Mutations in a minibinder against a histone family DNA-binding protein

The binder covered a surface of helices, strands and adjoining loops on a histone family DNA-binding protein from Desulfurobacteriaceae. It was an 86-residue minibinder, and it met this surface chiefly with one strand and its first and third helices. All structures and effects described here came from computation, and none was measured experimentally.

Target sequence, possibly one domain of the protein: MTKYELVNELRQRVSRKLGKQVRKELIETTVEELLDLIVFKVFGGEEVKIRGFGKFYLKEASPRRARNPKTGEVVNVPPRKVFAFKPSKDIRFVEVK

Starting binder sequence: EEEEFEFEFEFNPEEINDEVAEAAMRGFMAADGEGDEEEIAERIEEKLREMGVSEEQIERALEFFRNNAEAMIQFGKGFIEALRNS

The predicted pose of the binder on its target:
Amino acid sequence: MTKYELVNELRQRVSRKLGKQVRKELIETTVEELLDLIVFKVFGGEEVKIRGFGKFYLKEASPRRARNPKTGEVVNVPPRKVFAFKPSKDIRFVEVK
Amino acid sequence: EEEEFEFEFEFNPEEINDEVAEAAMRGFMAADGEGDEEEIAERIEEKLREMGVSEEQIERALEFFRNNAEAMIQFGKGFIEALRNS
Repeated sequence: MTKYELVNELRQRVSRKLGKQVRKELIETTVEELLDLIVFKVFGGEEVKIRGFGKFYLKEASPRRARNPKTGEVVNVPPRKVFAFKPSKDIRFVEVK
Repeated sequence: EEEEFEFEFEFNPEEINDEVAEAAMRGFMAADGEGDEEEIAERIEEKLREMGVSEEQIERALEFFRNNAEAMIQFGKGFIEALRNS
């Protein structure tokens, strides 16, 4: 399922619940702004958690001193960053062809 | 170790600053992820231009995407699959 297909299905579902036709552009813009906001918040240091779905967050390995197991020397490990999405454990993944 | 259902990609902020990584991620999430790498990169560029990102930053973000394409595409697939199954 692509983002385009998701937007089309979402439009149908929202229109049905509201009892009126909702414009595709409204749904499309809302989805795009939601995704952009998630990225913005995560890179700003916040977690974005959606109950029943998952969370987005940035993992950081702080600068630290670590011991080289061969030499015993203490070295600085530079920071690393990881952009992550962890789905809720309630989500079931299936193979899709 | 144990398998986790977690979709992620890693970058070194000393080599690639946060602003470049953020721009690449903004463009990737806004783009339709269907197609090969070059098709996706073109959509990323289009979306970033629509967002008002400078041409210099767009170029850096596309370089970031091309260097991390497999990981970013797998992230997107995991995210979409989670949406489908939620």

Every mutation was made in the binder, and each trial was built on and compared with the running best, initially the starting design.

Trial 1. There was reason to expect that Phe7→Ser made binding much weaker. Phe7, in the binder's strand, had formed a backbone hydrogen bond with target Phe85 and rested against target Pro87 and Phe93. The variant could not be placed reliably on the target. Serine retains the backbone groups, so the loss of the ring's nonpolar surface was the likelier cause. The mutation was dropped.

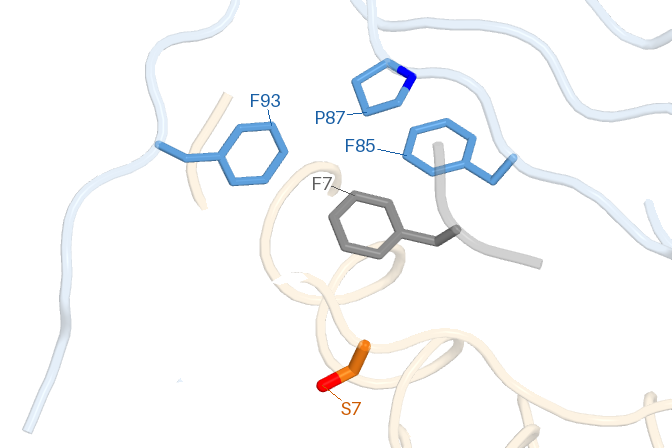
Phe7→Ser, overlaid on the earlier pose, near target Phe85, Pro87 and Phe93, with the old side chain gray, the new one orange and target residues blue. Here and below, any dashes link polar atoms that lie close in one sampled model; only those that persist from model to model count as bonds in the text.

Trial 2. For Ala30→Glu, the prediction was far worse binding. Ala30, in the binder's first helix, had hydrogen-bonded through its backbone to target Lys3, and the variant had no dependable binding mode. Although glutamate can pair with lysine, it may have been too bulky here or been repelled by target Asp36. Alanine was retained.

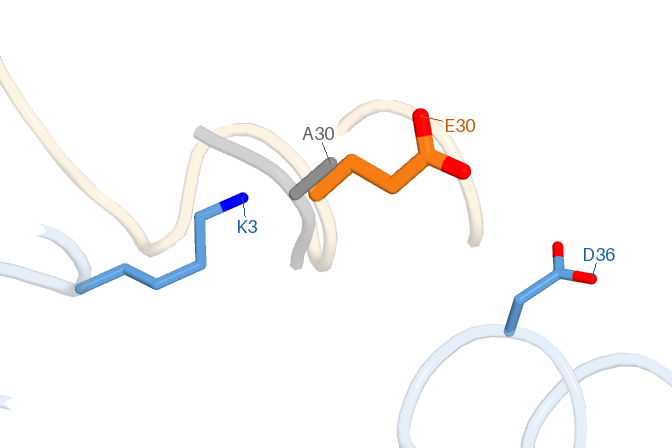
Ala30→Glu near target Lys3 and Asp36.

Trial 3. The computed effect of Arg26→Tyr/Glu81→Met on binding was strongly detrimental. In the first helix, Arg26 had formed a salt bridge with target Asp36 and touched target Val39; in the third, Glu81 had lain against target Phe93. No trustworthy complex emerged. Tyrosine cannot form that salt bridge, a plausible explanation, but the two mutations were not separated. Both were discarded.

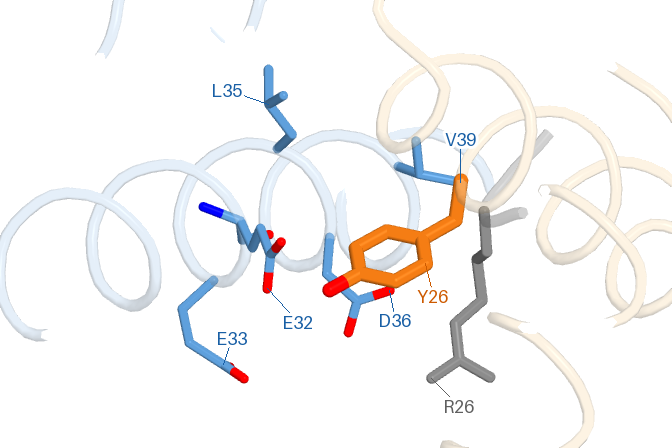
Arg26→Tyr, overlaid on the earlier pose, near target Glu32, Leu35, Asp36 and Val39.

Trial 4. The Phe11→Tyr change increased the binder's predicted affinity. Like phenylalanine, tyrosine at this strand position lay against target Phe43 and Lys81 and made a backbone hydrogen bond with the latter. The unchanged contacts did not explain the gain, although a hydroxyl can suit a ring whose edge is exposed to water. This variant became the running best.

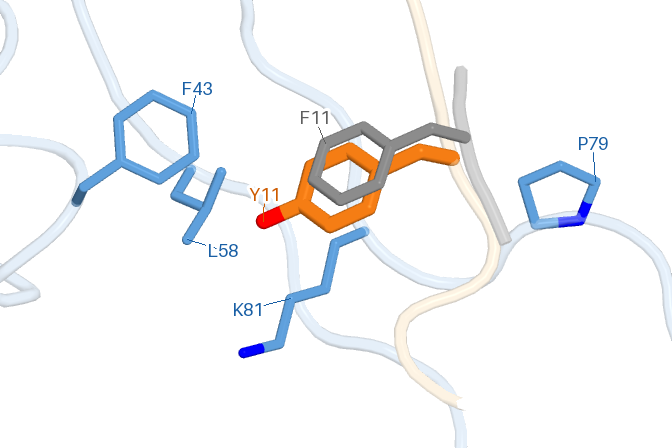
Phe11→Tyr near target Phe43, Leu58, Pro79 and Lys81.

Trial 5. With Ala21→Arg, modelled affinity fell sharply. Ala21, in the first helix, had sat against target Phe43, whereas the arginine variant found no convincing position on the target. A site suited to a methyl group probably could not hold a long, charged side chain, and target Lys81 nearby may have added repulsion. The running best was unchanged.

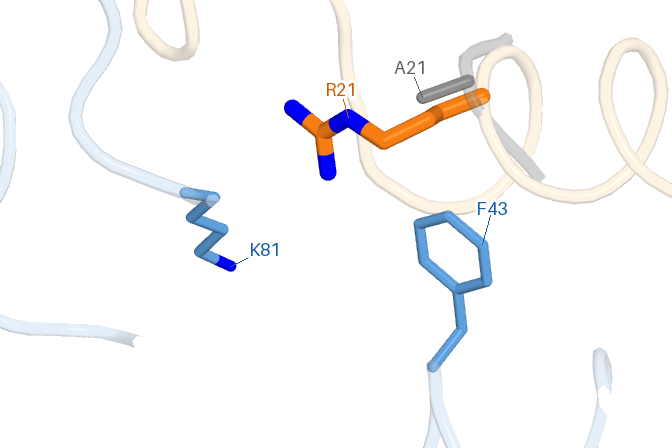
Ala21→Arg, overlaid on the earlier pose, near target Phe43 and Lys81.

Trial 6. With Asn12→Leu/Arg26→Lys, predicted binding came out much weaker than for the running best. Asn12, in the loop after the binder's strand, had touched target Pro79, and Arg26 had paired with target Asp36. The variant's placement was uncertain. Lysine keeps the charge but lacks arginine's reach and flat hydrogen-bonding group, so this trial and trial 3 were both consistent with a preference for arginine. Each included a second mutation, however, which could have been responsible. Neither change was kept.

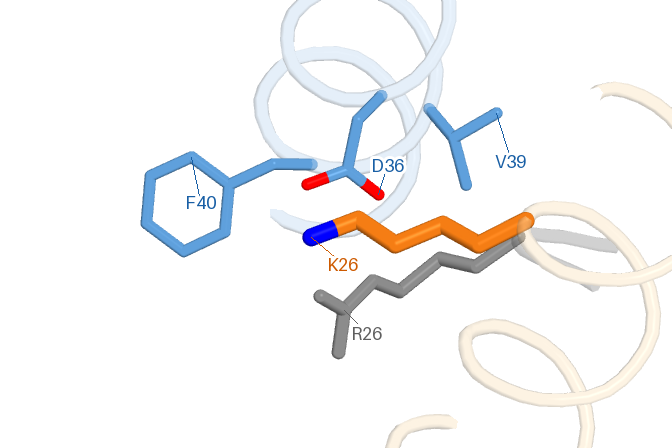
Arg26→Lys, overlaid on the earlier pose, near target Asp36, Val39 and Phe40.

Trial 7. Glu8→Ile was expected to make binding neither stronger nor weaker. Glu8, in the strand, had formed a salt bridge with target Lys59 and contacted target Val82 and Ala84; isoleucine only grazed target Val82 and Phe83. Binder Phe5 gained a contact with target Pro87, while binder Glu6 lost one with target Lys86. The salt bridge thus appeared dispensable, perhaps because Glu6 also paired with target Lys59. Glu8 stayed.

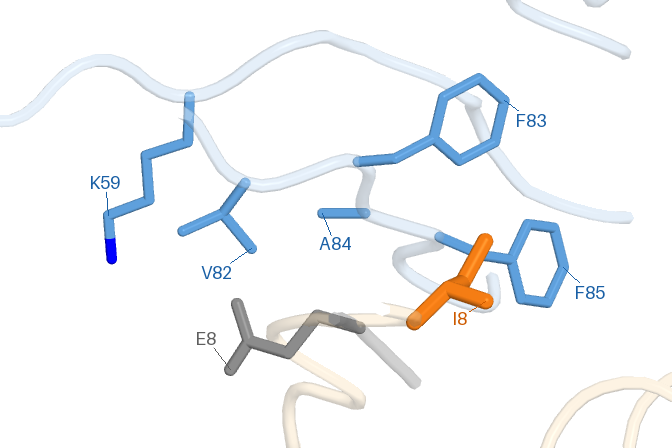
Glu8→Ile near target Lys59, Val82, Phe83 and Ala84.

Trial 8. For Ile80→Met, the prediction was better binding. Ile80, in the third helix, had touched only target Met1. Methionine kept that contact and also reached target Leu6, suggesting that a longer, unbranched side chain fitted this nonpolar patch more fully. The mutation joined Tyr11 in the running best.

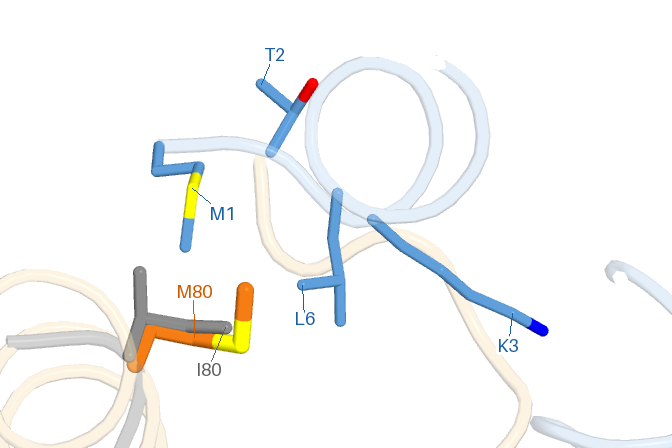
Ile80→Met near target Met1, Thr2, Lys3 and Leu6.

Trial 9. The computed effect of Phe75→Leu on binding was about neutral. In the running best, this third-helix ring lay against target Phe56, Phe83, Ala84 and Phe85, of which leucine retained only Phe83 and Phe85. Binder Leu83 gained target Leu6, and binder Met80 lost target Met1. A smaller hydrophobic side chain apparently sufficed, but it offered no advantage and was not adopted.

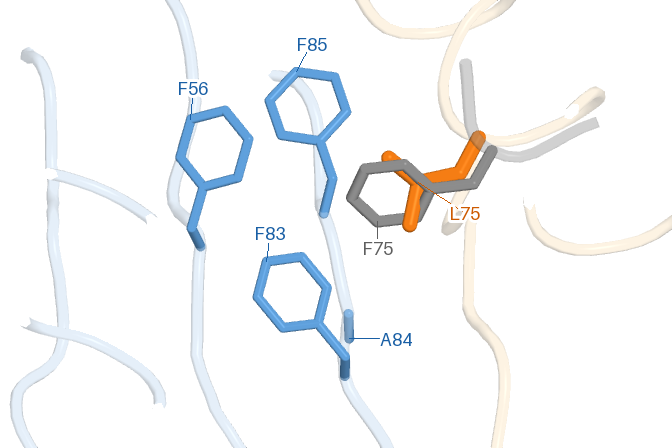
Phe75→Leu near target Phe56, Phe83, Ala84 and Phe85.

Trial 10. The Ala21→Glu/Gly78→Pro change greatly decreased predicted affinity. Ala21 had contacted target Phe43, and Gly78, in the third helix, had only brushed target Phe85 and Phe93. No reliable complex was obtained. Glutamate, like arginine earlier, put bulk and charge in a small site, while proline tends to disrupt a helix because it lacks a backbone amide hydrogen. Either could have accounted for the loss, and both were dropped.

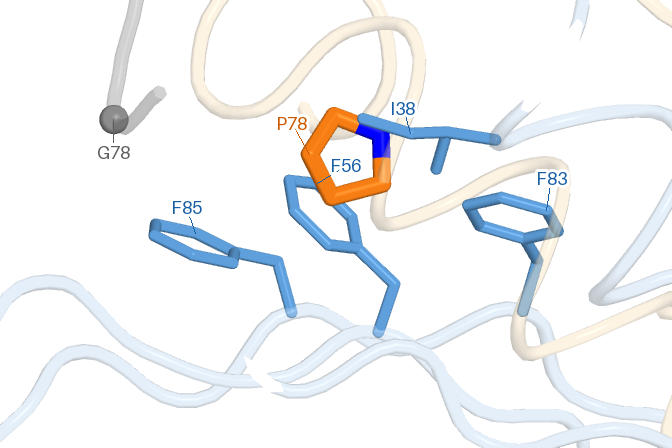
Gly78→Pro, overlaid on the earlier pose, near target Ile38, Phe56, Phe83 and Phe85.

Trial 11. With Ser86→Tyr, modelled affinity stayed roughly level. The binder's last residue kept its contacts with target Phe53 and Ile91 and added target Gly52, while binder Asn85 gained a contact with target Arg92. Extra contact at a chain end, which is often mobile, seemed to contribute little. Serine was retained.

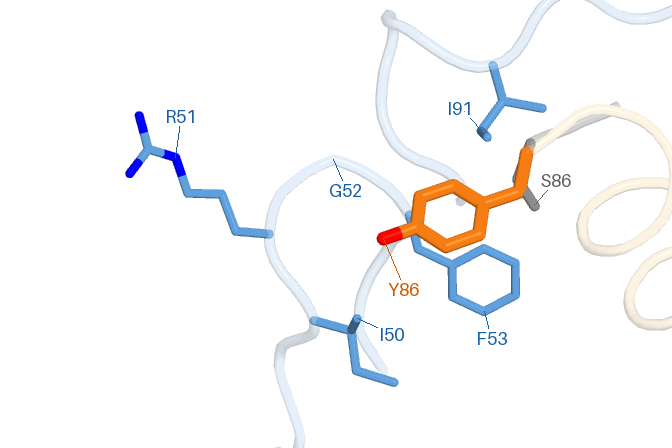
Ser86→Tyr near target Gly52, Phe53 and Ile91.

Trial 12. With Pro13→Tyr/Lys47→Glu, predicted binding came out far weaker than for the running best. Tyr13 kept the loop proline's contacts with target Pro79, Arg80 and Lys81. Lys47, in the second helix, had formed a salt bridge with target Glu32 despite lying near the like charge of target Lys3; glutamate made no stable contact. Other contacts shifted, with binder Phe7 losing target Pro87 and binder Phe75 exchanging target Phe83 for Phe93. The charge reversal was a plausible cause, but the loss of proline's rigidity could not be excluded. Neither mutation was kept.

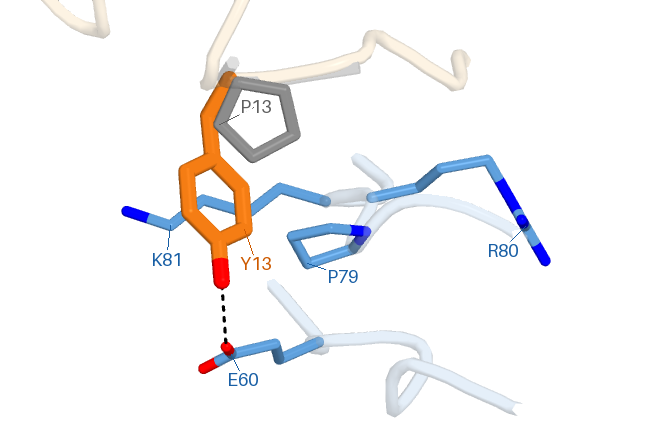
Pro13→Tyr near target Glu60, Pro79, Arg80 and Lys81.

Trial 13. There was reason to expect that Met25→Trp made binding much weaker. Met25, in the first helix, had nestled among target Val39, Phe43 and Phe83, and the variant could not be positioned with confidence. Both residues are hydrophobic, so shape was the probable problem: a rigid double ring cannot adapt to a recess as methionine can. Met25 stayed.

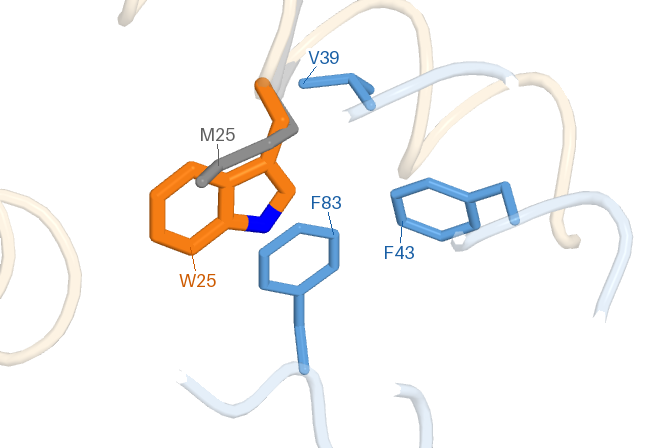
Met25→Trp, overlaid on the earlier pose, near target Val39, Phe43 and Phe83.

Trial 14. For Phe9→Val/Phe79→Leu, the prediction was better binding. Val9 kept the strand's backbone hydrogen bond with target Phe83 but gave up the ring's contact with it. Leu79, in the third helix, kept target Phe53, Phe56 and Phe85 and lost target Leu35. Elsewhere, binder Leu83 gained target Leu6, binder Glu8 lost target Ala84, and binder Lys47 no longer lay close to target Lys3. Smaller side chains may have let the surfaces settle together, and valine favors strands, but neither mutation could be credited alone. Both entered the running best.

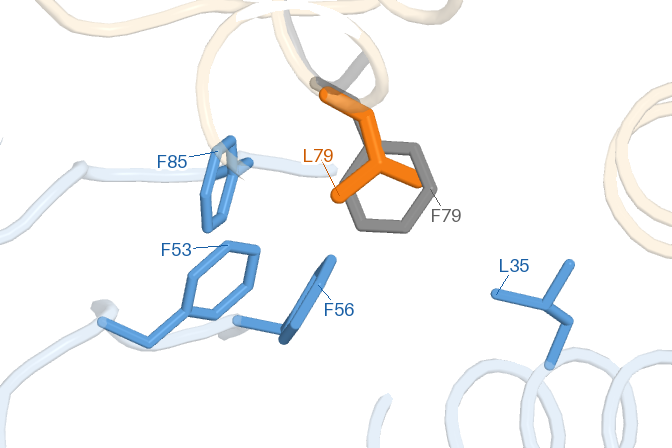
Phe79→Leu near target Leu35, Phe53, Phe56 and Phe85.

Trial 15. The computed effect of Glu22→Met on binding was essentially neutral. Glu22, in the first helix, had touched target Phe43, and methionine added target Phe40. Binder Arg26 gained contacts with target Asp36 and Phe40, and binder Ala82 with target Ile91, while binder Ser86 lost target Phe53. Tolerance of both a charged and a nonpolar side chain suggested a partly exposed position. The mutation was not adopted.

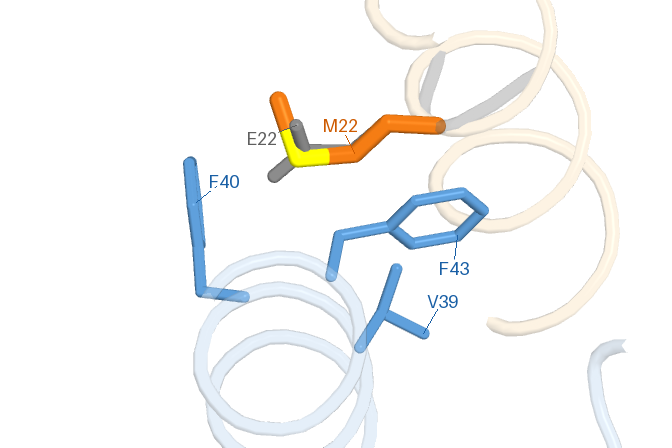
Glu22→Met near target Val39, Phe40 and Phe43.

Trial 16. The Tyr11→Glu change sharply decreased predicted affinity. Tyr11 had rested against target Phe43 and Lys81 while hydrogen-bonding to the Lys81 backbone, and the variant lacked a credible binding mode. Since phenylalanine and tyrosine both supported the interface, the ring probably mattered more than any charge pairing with that lysine. Tyrosine was retained.

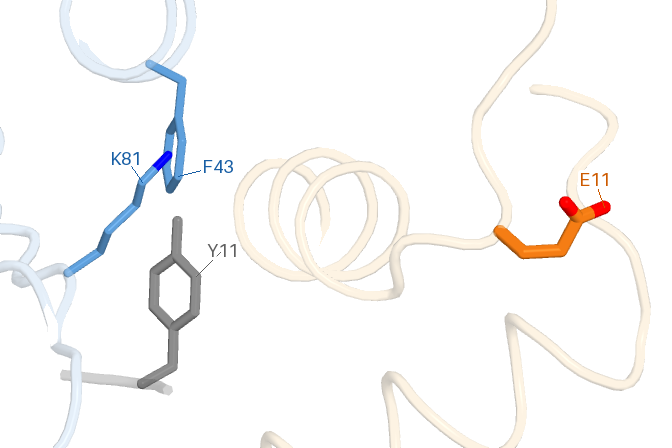
Tyr11→Glu, overlaid on the earlier pose, near target Phe43 and Lys81.

Trial 17. With Asn85→Trp, modelled affinity was about unchanged. Asn85, at the end of the third helix, had touched target Arg92 and hydrogen-bonded to its backbone; tryptophan lay against target Phe93 and Val94 instead. Binder Phe7 lost target Phe93, and binder Ser86 lost target Phe53, so the new contacts may merely have offset the old. The mutation was not kept.

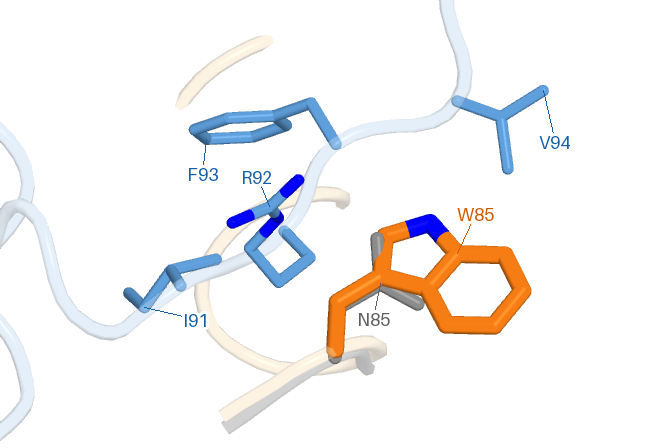
Asn85→Trp near target Ile91, Arg92, Phe93 and Val94.

The best design overall came from trial 14 and carried Phe9→Val/Phe11→Tyr/Phe79→Leu/Ile80→Met. Its interface was modelled with confidence, and its predicted binding was far better than that of the starting design.

Final binder sequence: EEEEFEFEVEYNPEEINDEVAEAAMRGFMAADGEGDEEEIAERIEEKLREMGVSEEQIERALEFFRNNAEAMIQFGKGLMEALRNS

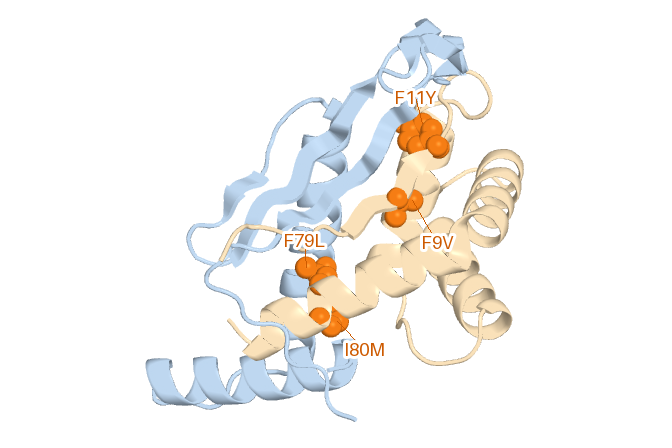
The final complex, with the target pale blue, the binder pale orange and side chains that differ from the start as orange spheres.

For this target, the predictions favored a binder strand whose positions 7, 9 and 11 paired with the backbone of target Phe85, Phe83 and Lys81. They favored rings at binder positions 7 and 11, with tyrosine preferred at 11. In the first helix, they favored small Ala21 beside target Phe43, flexible Met25 in the neighboring recess and small Ala30 near target Lys3. In the third, they favored hydrophobic side chains of moderate size on target Phe53, Phe56 and Phe85, including Leu79 in combination with Val9, and Met80 reaching target Leu6.

Less certainly, since the evidence came from paired mutations, they favored keeping binder Arg26 opposite target Asp36 and binder Lys47 opposite target Glu32, and avoiding proline at binder position 78. The substitutions tried at binder positions 8, 22, 75, 85 and 86 made little predicted difference. The changes most clearly disfavored were replacing the ring at 7 or 11 with a small polar or acidic residue, putting long charged side chains at 21 or 30, and placing a bulky ring at 25.